Student: The target is a PqqD family peptide modification chaperone: MMKNDRNVLEMIPVRNEKILWEVKEDKVLLTINRDRTFDRLMNKLFKTPLKTTVELEEFGSFVWQKCDGTNTIGDLSNLLEENFGEKAHPVLERLLIYMKSLRENNFIHLK

The starting antibody Fv, with heavy (HC) and light (LC) chains numbered sequentially, is: VH: EVKLLESGPGLVAPSESLSITCTISGFSLTDYLVSWIRQPPGKGLEWLGVISHKGGTAFNSLFKSRLSITRDNSKSQVFLEMDSLQTDDTAMYYCAKLADPPNMGYWGQGTSVTVSS VL: EIVMTQSPKFMSTSIGDRVNITCKATQNVRRGLTWYQQKPGQSPQALIFLASLPNTGVPARFTGSGSGTDFTLTINNVKSEDLADYFCLQVGGDQLTFGSGTKLEIK

This is the structural model for those sequences.
């Protein structure tokens, strides 16, 4: 959560470098660490690799790929409008909620 | 296109066994898990168990002694077996694709099972 | 076993309102919580996973928040098609456990 008076549109989301990712069938797949203490069923069934895969949906996949440290949130809003048109609406509100979700999951940080 | 379809007996007498088949298309059982869930009439959802892509299983401890989950990869089918049914086992029974980390994004339409004399 | 306490059991709301539905877990599940919508006569459909990430096709007005033991699903600008039962599911324990459900009615 941002607590200063800085204009949020000027903030720059940056992917967490510890998270490997790839694009598969137009969706981003993130590779993240499995939490052995809080993922007990899956650890039992798989006899645990330390990592698991998160698939992002279409909107999130586009946003993730643009969180490379070169786009402000304002830039991302414009890119979303250009790429999705009405499907992204309401663009800025949706983007800000998604940014919060990614940050809460430690997938990105804001600079 | 991911699809799951449950097929079951509809009506089962008390103390008898239930067998439900989940037929799958649009994804491989060698890549994803299949979870079983039921919903008694007018009530909430109850997770029953899961079979992994490697054939391992886990069950809700309340039902574990009565449940078996198996699969046939060549037919793209998963099977739920439940023994010793009673009237409170009456429910809609669903299969669902379970991702890892756990997320059931695709559910079958369900099959209704009534346990009655 | 992790018990999920969901509230409210019932909620009546108007189109355009904002609705909050909560789930509390008896043990820390970190972000291992998913949310489901079940419209009348239909199978459940996934809304949110990892507490706050939307599944494919989920309208932006559905958001999830929280971590640990306290979780909230928020529906902004409620629409008539949001008439449904809503369930949380914890996925951090040895078993998967659904919350008891919330019936959302639209006036």
């Amino acid at each position: 959560m941002m607590k200063n008076d800085r204009n949020v549109l000027e903030m720059i989301p940056v992917r967490n470098e510890k998270i490997l990712w790839e694009v598969k069938e137009d969706k981003v797949l993130l590779t993240i660490n499995r939490d052995r203490t809080f993922d007990r069923l899956m650890n039992k069934l798989f006899k645990t690799p330390l990592k698991t895969t998160v698939e992002l949906e279409e909107f999130g996949s586009f946003v993730w790929q643009k969180c490379d440290g070169t786009n402000t949130i304002g830039d991302l809003s414009n890119l979303l409008e250009e790429n999705f048109g009405e499907k992204a609406h309401p663009v800025l509100e949706r983007l800000l909620i998604y940014m919060k979700s990614l940050r809460e999951n430690n997938f990105i940080h804001l600079k | 296109e991911v699809k799951l379809l449950e097929s079951g007996p509809g009506l089962v007498a008390p103390s008898e066994s239930l067998s439900i088949t989940c037929t799958i298309s649009g994804f491989s059982l060698t890549d994803y898990l299949v979870s079983w869930i039921r919903q008694p009439p007018g009530k909430g959802l109850e997770w029953l168990g899961v079979i992994s892509h490697k054939g391992g299983t886990a069950f809700n401890s309340l039902f574990k002694s009565r449940l078996s989950i198996t699969r046939d990869n060549s037919k793209s089918q998963v099977f739920l077996e439940m023994d010793s049914l009673q009237t409170d086992d009456t429910a809609m029974y669903y299969c669902a694709k379970l991702a890892d980390p756990p997320n059931m994004g695709y559910w079958g339409q369900g099959t209704s099972v009534t346990v009655s004399s | 076993e992790i018990v999920m306490t969901q509230s409210p059991k019932f909620m009546s709301t108007s189109i355009g309102d904002r609705v909050n539905i909560t789930c509390k877990a008896t043990q820390n599940v970190r972000r291992g919580l998913t949310w489901y919508q079940q419209k009348p006569g239909q199978s459940p459909q996934a809304l949110i996973f990892l507490a706050s990430l939307p599944n494919t096709g989920v309208p932006a007005r559905f958001t999830g928040s929280g971590s640990g033991t306290d979780f909230t699903l928020t529906i902004n600008n409620v629409k008539s098609e949001d008439l449904a039962d809503y369930f949380c599911l914890q996925v951090g324990g040895d078993q998967l456990t659904f919350g008891s459900g919330t019936k959302l009615e639209i006036k």

Tutor: Every structure and outcome here is a computed prediction, not a measurement.

Student: Does HC G56D + LC S52T + LC G93R + LC L96Y reduce predicted binding?

Tutor: Yes, sharply. In the parent, LC Ser52 hydrogen-bonds to the target's Ser101 and Asn105, while LC Gly93 and LC Leu96 hold its Leu41. The variant has no reliable pose, so the cause is unclear.

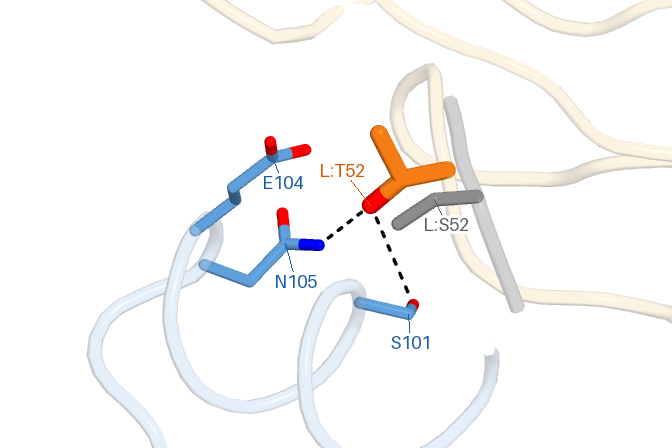
LC S52T, old side chain gray and new orange, with target Ser101, Glu104 and Asn105 in blue. In every panel, a dashed line is a polar contact in that particular model; only those that persist from model to model count as bonds in the text.

Student: What is the expected impact of LC S52Y + LC L96R?

Tutor: Binding falls steeply, again without a trustworthy pose. Tyrosine may crowd serine's polar site, and arginine brings charge beside the target's hydrophobic Leu41.

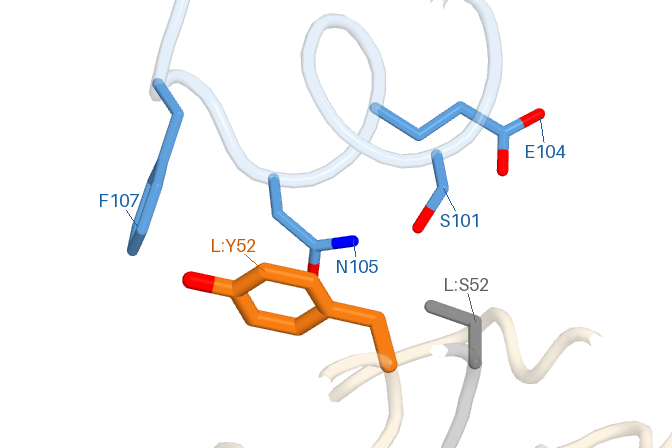
LC S52Y near target Ser101 and Asn105.

Student: Which should bind more strongly, HC A58V + HC D100N or the parent?

Tutor: The variant appears stronger and becomes the parent. HC Val58, in CDR-H2, packs against target Leu41, Lys44 and Leu45, where alanine only grazed the leucines. HC Asn100 gives up a salt bridge to target Arg34 but removes a negative charge near target Asp39. Either substitution could be responsible.

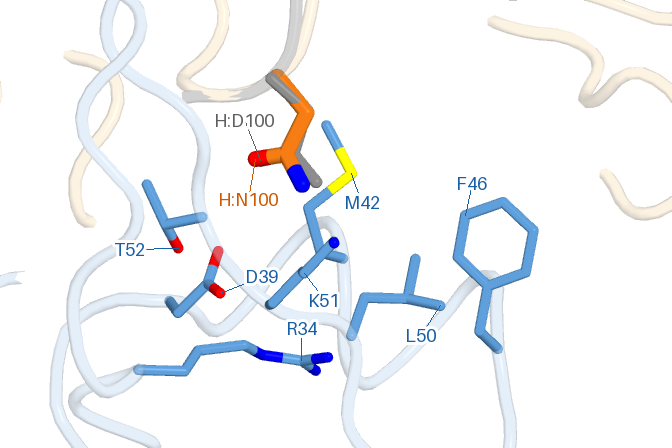
HC D100N near target Arg34, Asp39 and Met42.

Student: LC V29F + LC G93I would impair recognition. True?

Tutor: True, the prediction is worse. LC Ile93 keeps the backbone bond to target Leu41 and reaches Arg40, while LC Phe29 merely brushes target Phe38. Neighboring LC Asp94 loses packing on target Arg40 and Lys44, suggesting the bulk displaces CDR-L3.

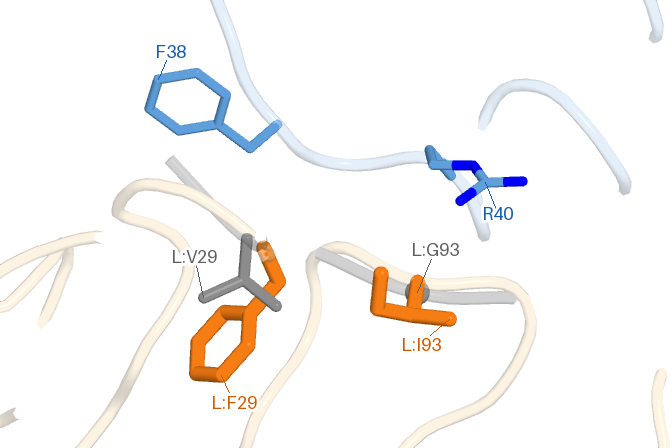
LC G93I + LC V29F beside target Phe38 and Arg40.

Student: Does LC R30G + LC V91G reduce binding?

Tutor: No, predicted binding increases, and both are carried forward. LC Arg30 packed against target Phe38, which both glycines only skim. HC Asn100 gains a hydrogen bond to target Thr52, but other packing disappears, so the contacts don't readily explain the gain.

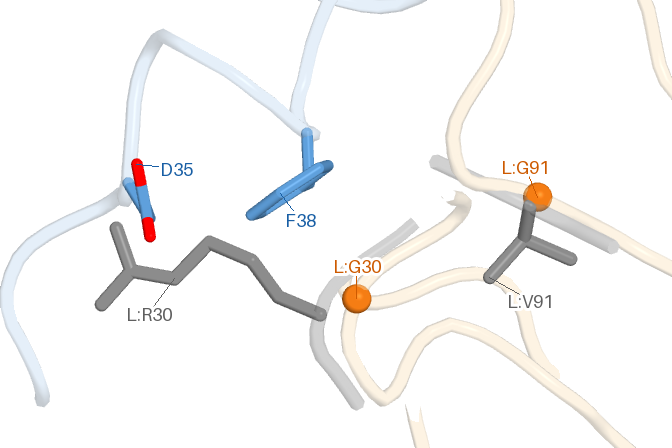
LC R30G + LC V91G near target Asp35 and Phe38.

Student: What does HC H53N + HC K54S + HC N100D + HC P101T do to binding?

Tutor: It is predicted to drop greatly. HC Asp100 restores the salt bridge to target Arg34 but leaves Met42 and Thr52. HC Thr101 loses proline's contact with target Val54, and HC Asn53 lets go of target Phe46. One ion pair apparently cannot replace that packing.

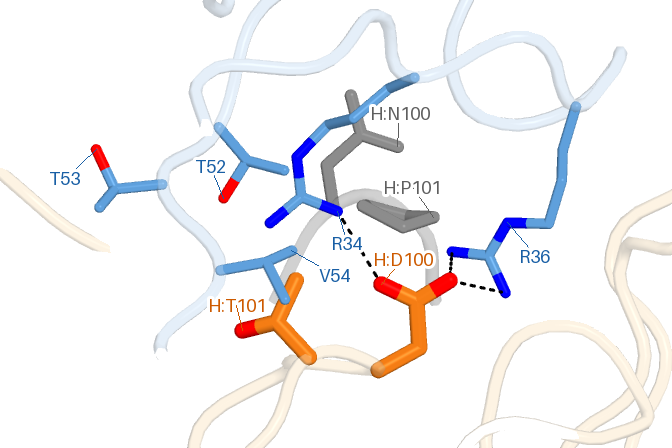
HC N100D + HC P101T near target Arg34, Thr52 and Val54, with the old binder overlaid on the new pose.

Student: How does HC H53N + HC K54E + HC G56N + LC N55Q rank against the parent?

Tutor: It is predicted stronger and becomes the parent. HC Asn56 packs on target Leu45 and hydrogen-bonds to its backbone, which glycine's missing side chain could not do. HC Glu54 takes over from HC His53 against target Phe46. LC Gln55 still only grazes target Glu57.

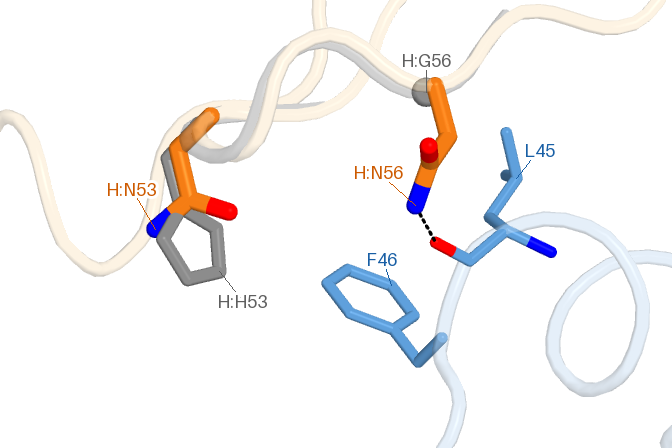
HC H53N + HC G56N beside target Leu45 and Phe46.

Student: Would HC E54Y + LC R31I impair recognition?

Tutor: Yes, severely, by prediction. HC Tyr54 still meets target Phe46, but LC Ile31, in CDR-L1, cannot reproduce arginine's salt bridge to target Glu104 or hydrogen bond to Asn105. That loss seems the likelier cause.

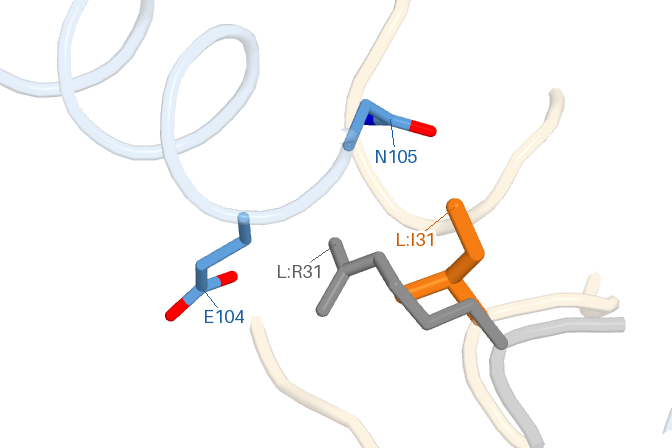
LC R31I near target Glu104 and Asn105.

Student: Does HC N56G + HC P101S reduce binding?

Tutor: Yes, in the model. HC Gly56 forfeits the hydrogen bond and packing at target Leu45. HC Ser101 trades proline's packing on target Arg34, Thr52 and Val54 for a backbone hydrogen bond to Arg34. HC Asn100 also loses its backbone pairing with target Thr53, so proline may help shape CDR-H3.

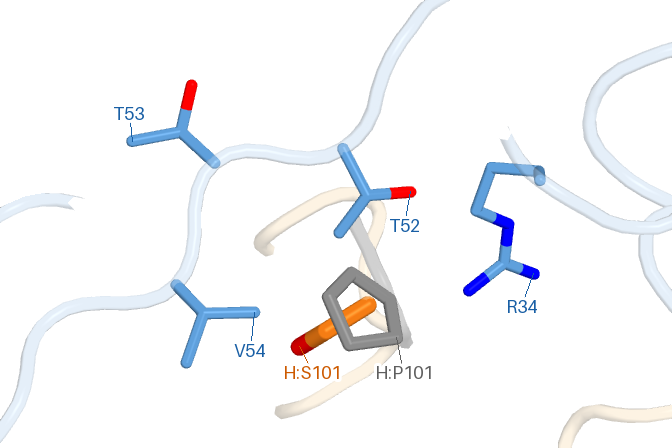
HC P101S near target Arg34, Thr52, Thr53 and Val54.

Student: Identify the impact of HC V50F + LC Q27L.

Tutor: Computed binding strength decreases greatly. HC Phe50 contacts target Met42 instead of Leu45, while HC Leu33, HC Val58 and HC Asn100 each lose packing. The ring probably crowds this hydrophobic patch. LC Leu27 loses only a glancing contact with target Arg40.

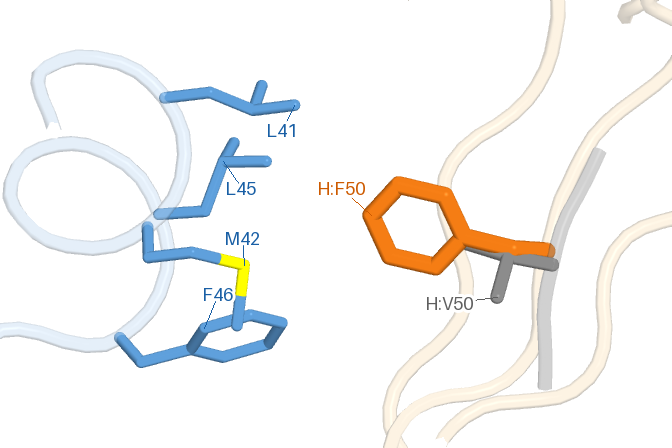
HC V50F among target Leu41, Met42, Leu45 and Phe46.

Student: Which binds better, HC V58I + LC G91Y or the parent?

Tutor: The parent is predicted stronger. HC Ile58 keeps valine's partners. LC Tyr91 gains packing on target Phe38, but LC Asn28 loses it, and HC Pro101 leaves target Val54. The ring may displace more than it adds.

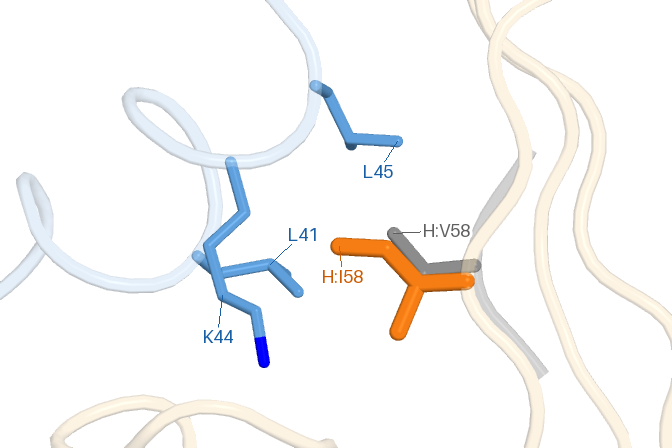
HC V58I against target Leu41, Lys44 and Leu45.

Student: LC G30D + LC L53F would impair recognition. True?

Tutor: True, modelled binding weakens. LC Phe53 extends beyond target Tyr98 to neighbors including Leu102 and Phe107, and LC Asp30 packs on target Phe38. Yet CDR-H3 loses contacts with target Thr53 and Val54, perhaps the costlier change.

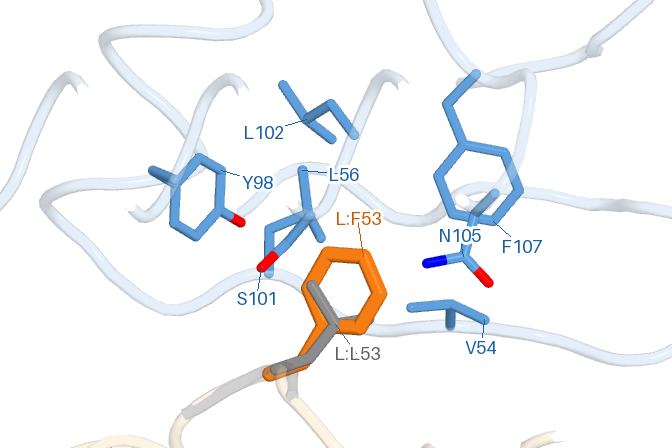
LC L53F among target Tyr98, Leu102 and Phe107.

Student: Does LC L50I + LC L53N reduce binding?

Tutor: Yes, the predicted loss is large, with no dependable pose. LC Leu50 had only light contacts, but LC Leu53 rested on target Tyr98, an aromatic surface that polar asparagine may suit poorly.

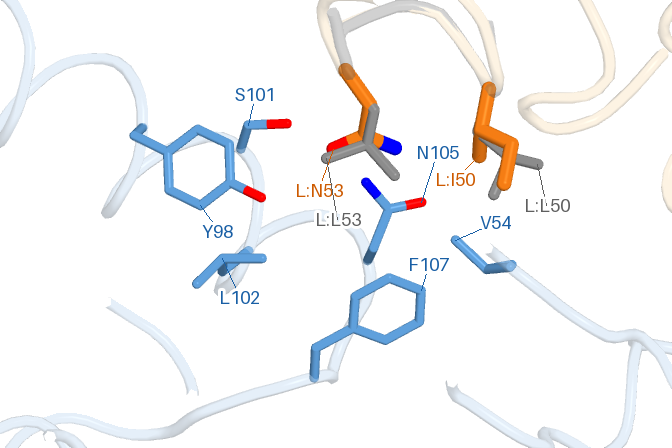
LC L53N + LC L50I near target Val54 and Tyr98, with the variant overlaid on the earlier pose.

Student: What is the impact of LC S52T + LC P54Y?

Tutor: Predicted binding falls steeply. LC Thr52 adds hydrogen bonding at target Ser101 and Asn105, but LC Tyr54 loses proline's packing on target Glu57 and Tyr98. Heavy-chain contacts slip too, suggesting that altering CDR-L2 shifts the whole fit.

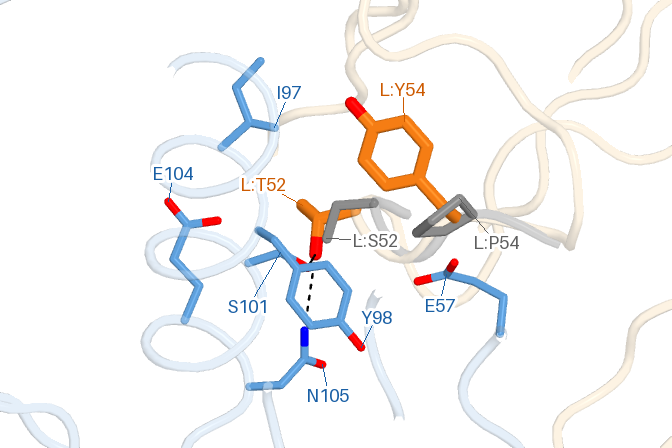
LC S52T + LC P54Y near target Glu57, Tyr98, Ser101 and Asn105.

Student: Rank HC E54Q + HC T57L + HC P101G + LC G92S against the parent.

Tutor: The parent is expected to bind more strongly. HC Gln54 and HC Leu57 change little, and LC Ser92 gains contacts with target Phe38 and Arg40. However, HC Gly101 sheds proline's packing, and HC Asn100 leaves target Met42 and Thr53. Glycine may make the loop too flexible.

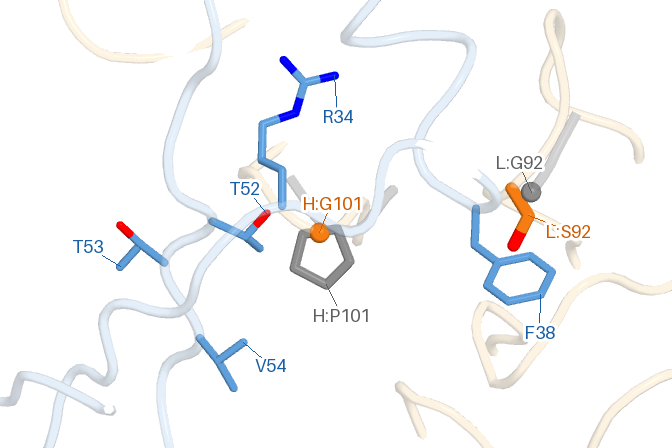
LC G92S + HC P101G near target Phe38, Thr52 and Val54.

Student: Would HC S52V + LC G30H impair recognition?

Tutor: Yes, the prediction is far worse. HC Val52 keeps target Leu45 but loses Phe46, and HC Asn56 stops packing on Leu45. LC His30 gains target Phe38 as LC Asn28 loses it. Both sites may favor small residues.

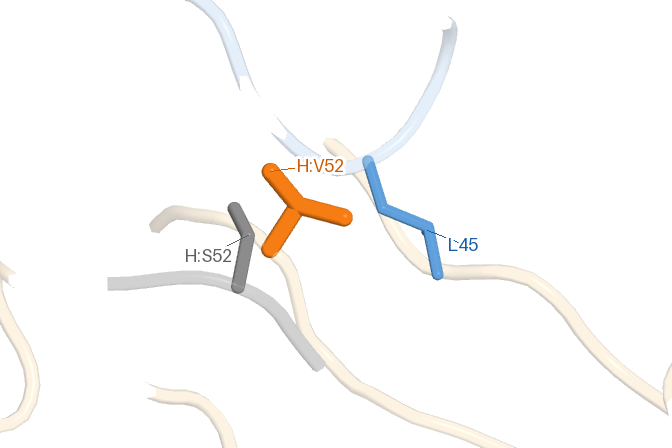
HC S52V beside target Leu45, with the old binder overlaid on the new pose.

Student: Does HC L33Q + HC V50L + HC A99V + LC G92M reduce binding?

Tutor: Yes, predicted binding drops sharply, and no credible pose emerges. Glutamine puts a polar group where HC Leu33 packed on target Met42 and Phe46, and the other substitutions add bulk. Their effects cannot be separated.

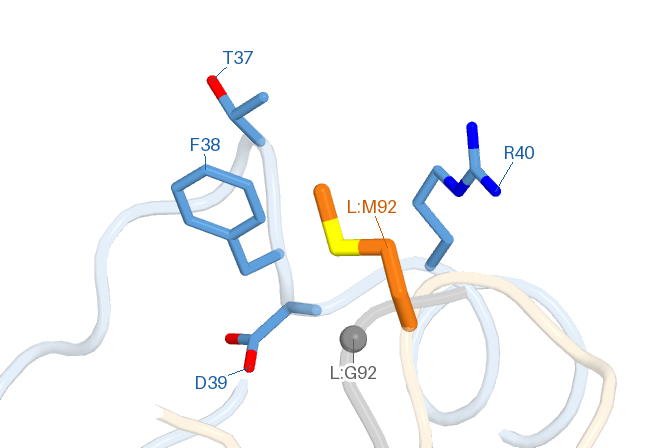
LC G92M near target Phe38 and Arg40, with the variant overlaid on the earlier pose.

Student: Which design is best overall?

Tutor: The one carrying HC H53N + K54E + G56N + A58V + D100N and LC R30G + N55Q + V91G. It has a confident modelled interface and is predicted to bind far better than the start: VH: EVKLLESGPGLVAPSESLSITCTISGFSLTDYLVSWIRQPPGKGLEWLGVISNEGNTVFNSLFKSRLSITRDNSKSQVFLEMDSLQTDDTAMYYCAKLANPPNMGYWGQGTSVTVSS VL: EIVMTQSPKFMSTSIGDRVNITCKATQNVGRGLTWYQQKPGQSPQALIFLASLPQTGVPARFTGSGSGTDFTLTINNVKSEDLADYFCLQGGGDQLTFGSGTKLEIK

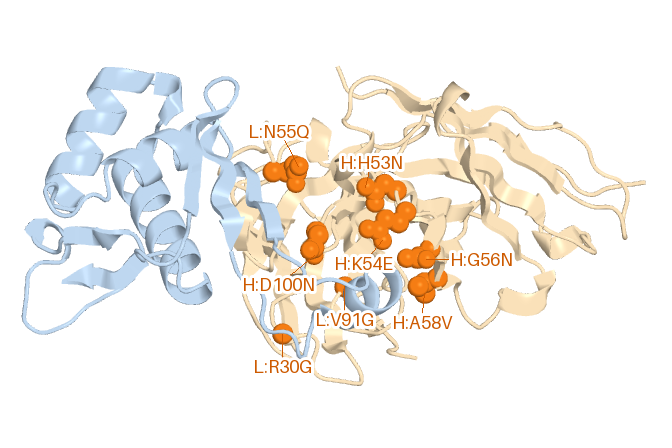
The final complex, target pale blue and binder pale orange, with side chains changed from the start as orange spheres.

Student: What does this target want from a binder?

Tutor: Substitutions always came in groups, so individual preferences are inferences. The predictions favor covering the target's Leu41, Met42, Leu45 and Phe46 with modest aliphatic side chains: HC Leu33, HC Val50, HC Val58 and LC Leu96. At the rim, they favor small HC Ser52 and hydrogen-bonding HC Asn56. Along the target's Thr52–Val54 strand, neutral HC Asn100 and rigid HC Pro101 fare best.

On the light chain, they favor positive LC Arg31 opposite target Glu104, small polar LC Ser52 at target Ser101, and LC Leu53 and LC Pro54 against target Tyr98. LC Asp94 complements target Arg40.

They disfavor replacing those prolines, putting polar groups on the hydrophobic contacts, and enlarging the glycines at LC 30 and 91–93. Extra bulk often gains a local contact while costing others across the interface.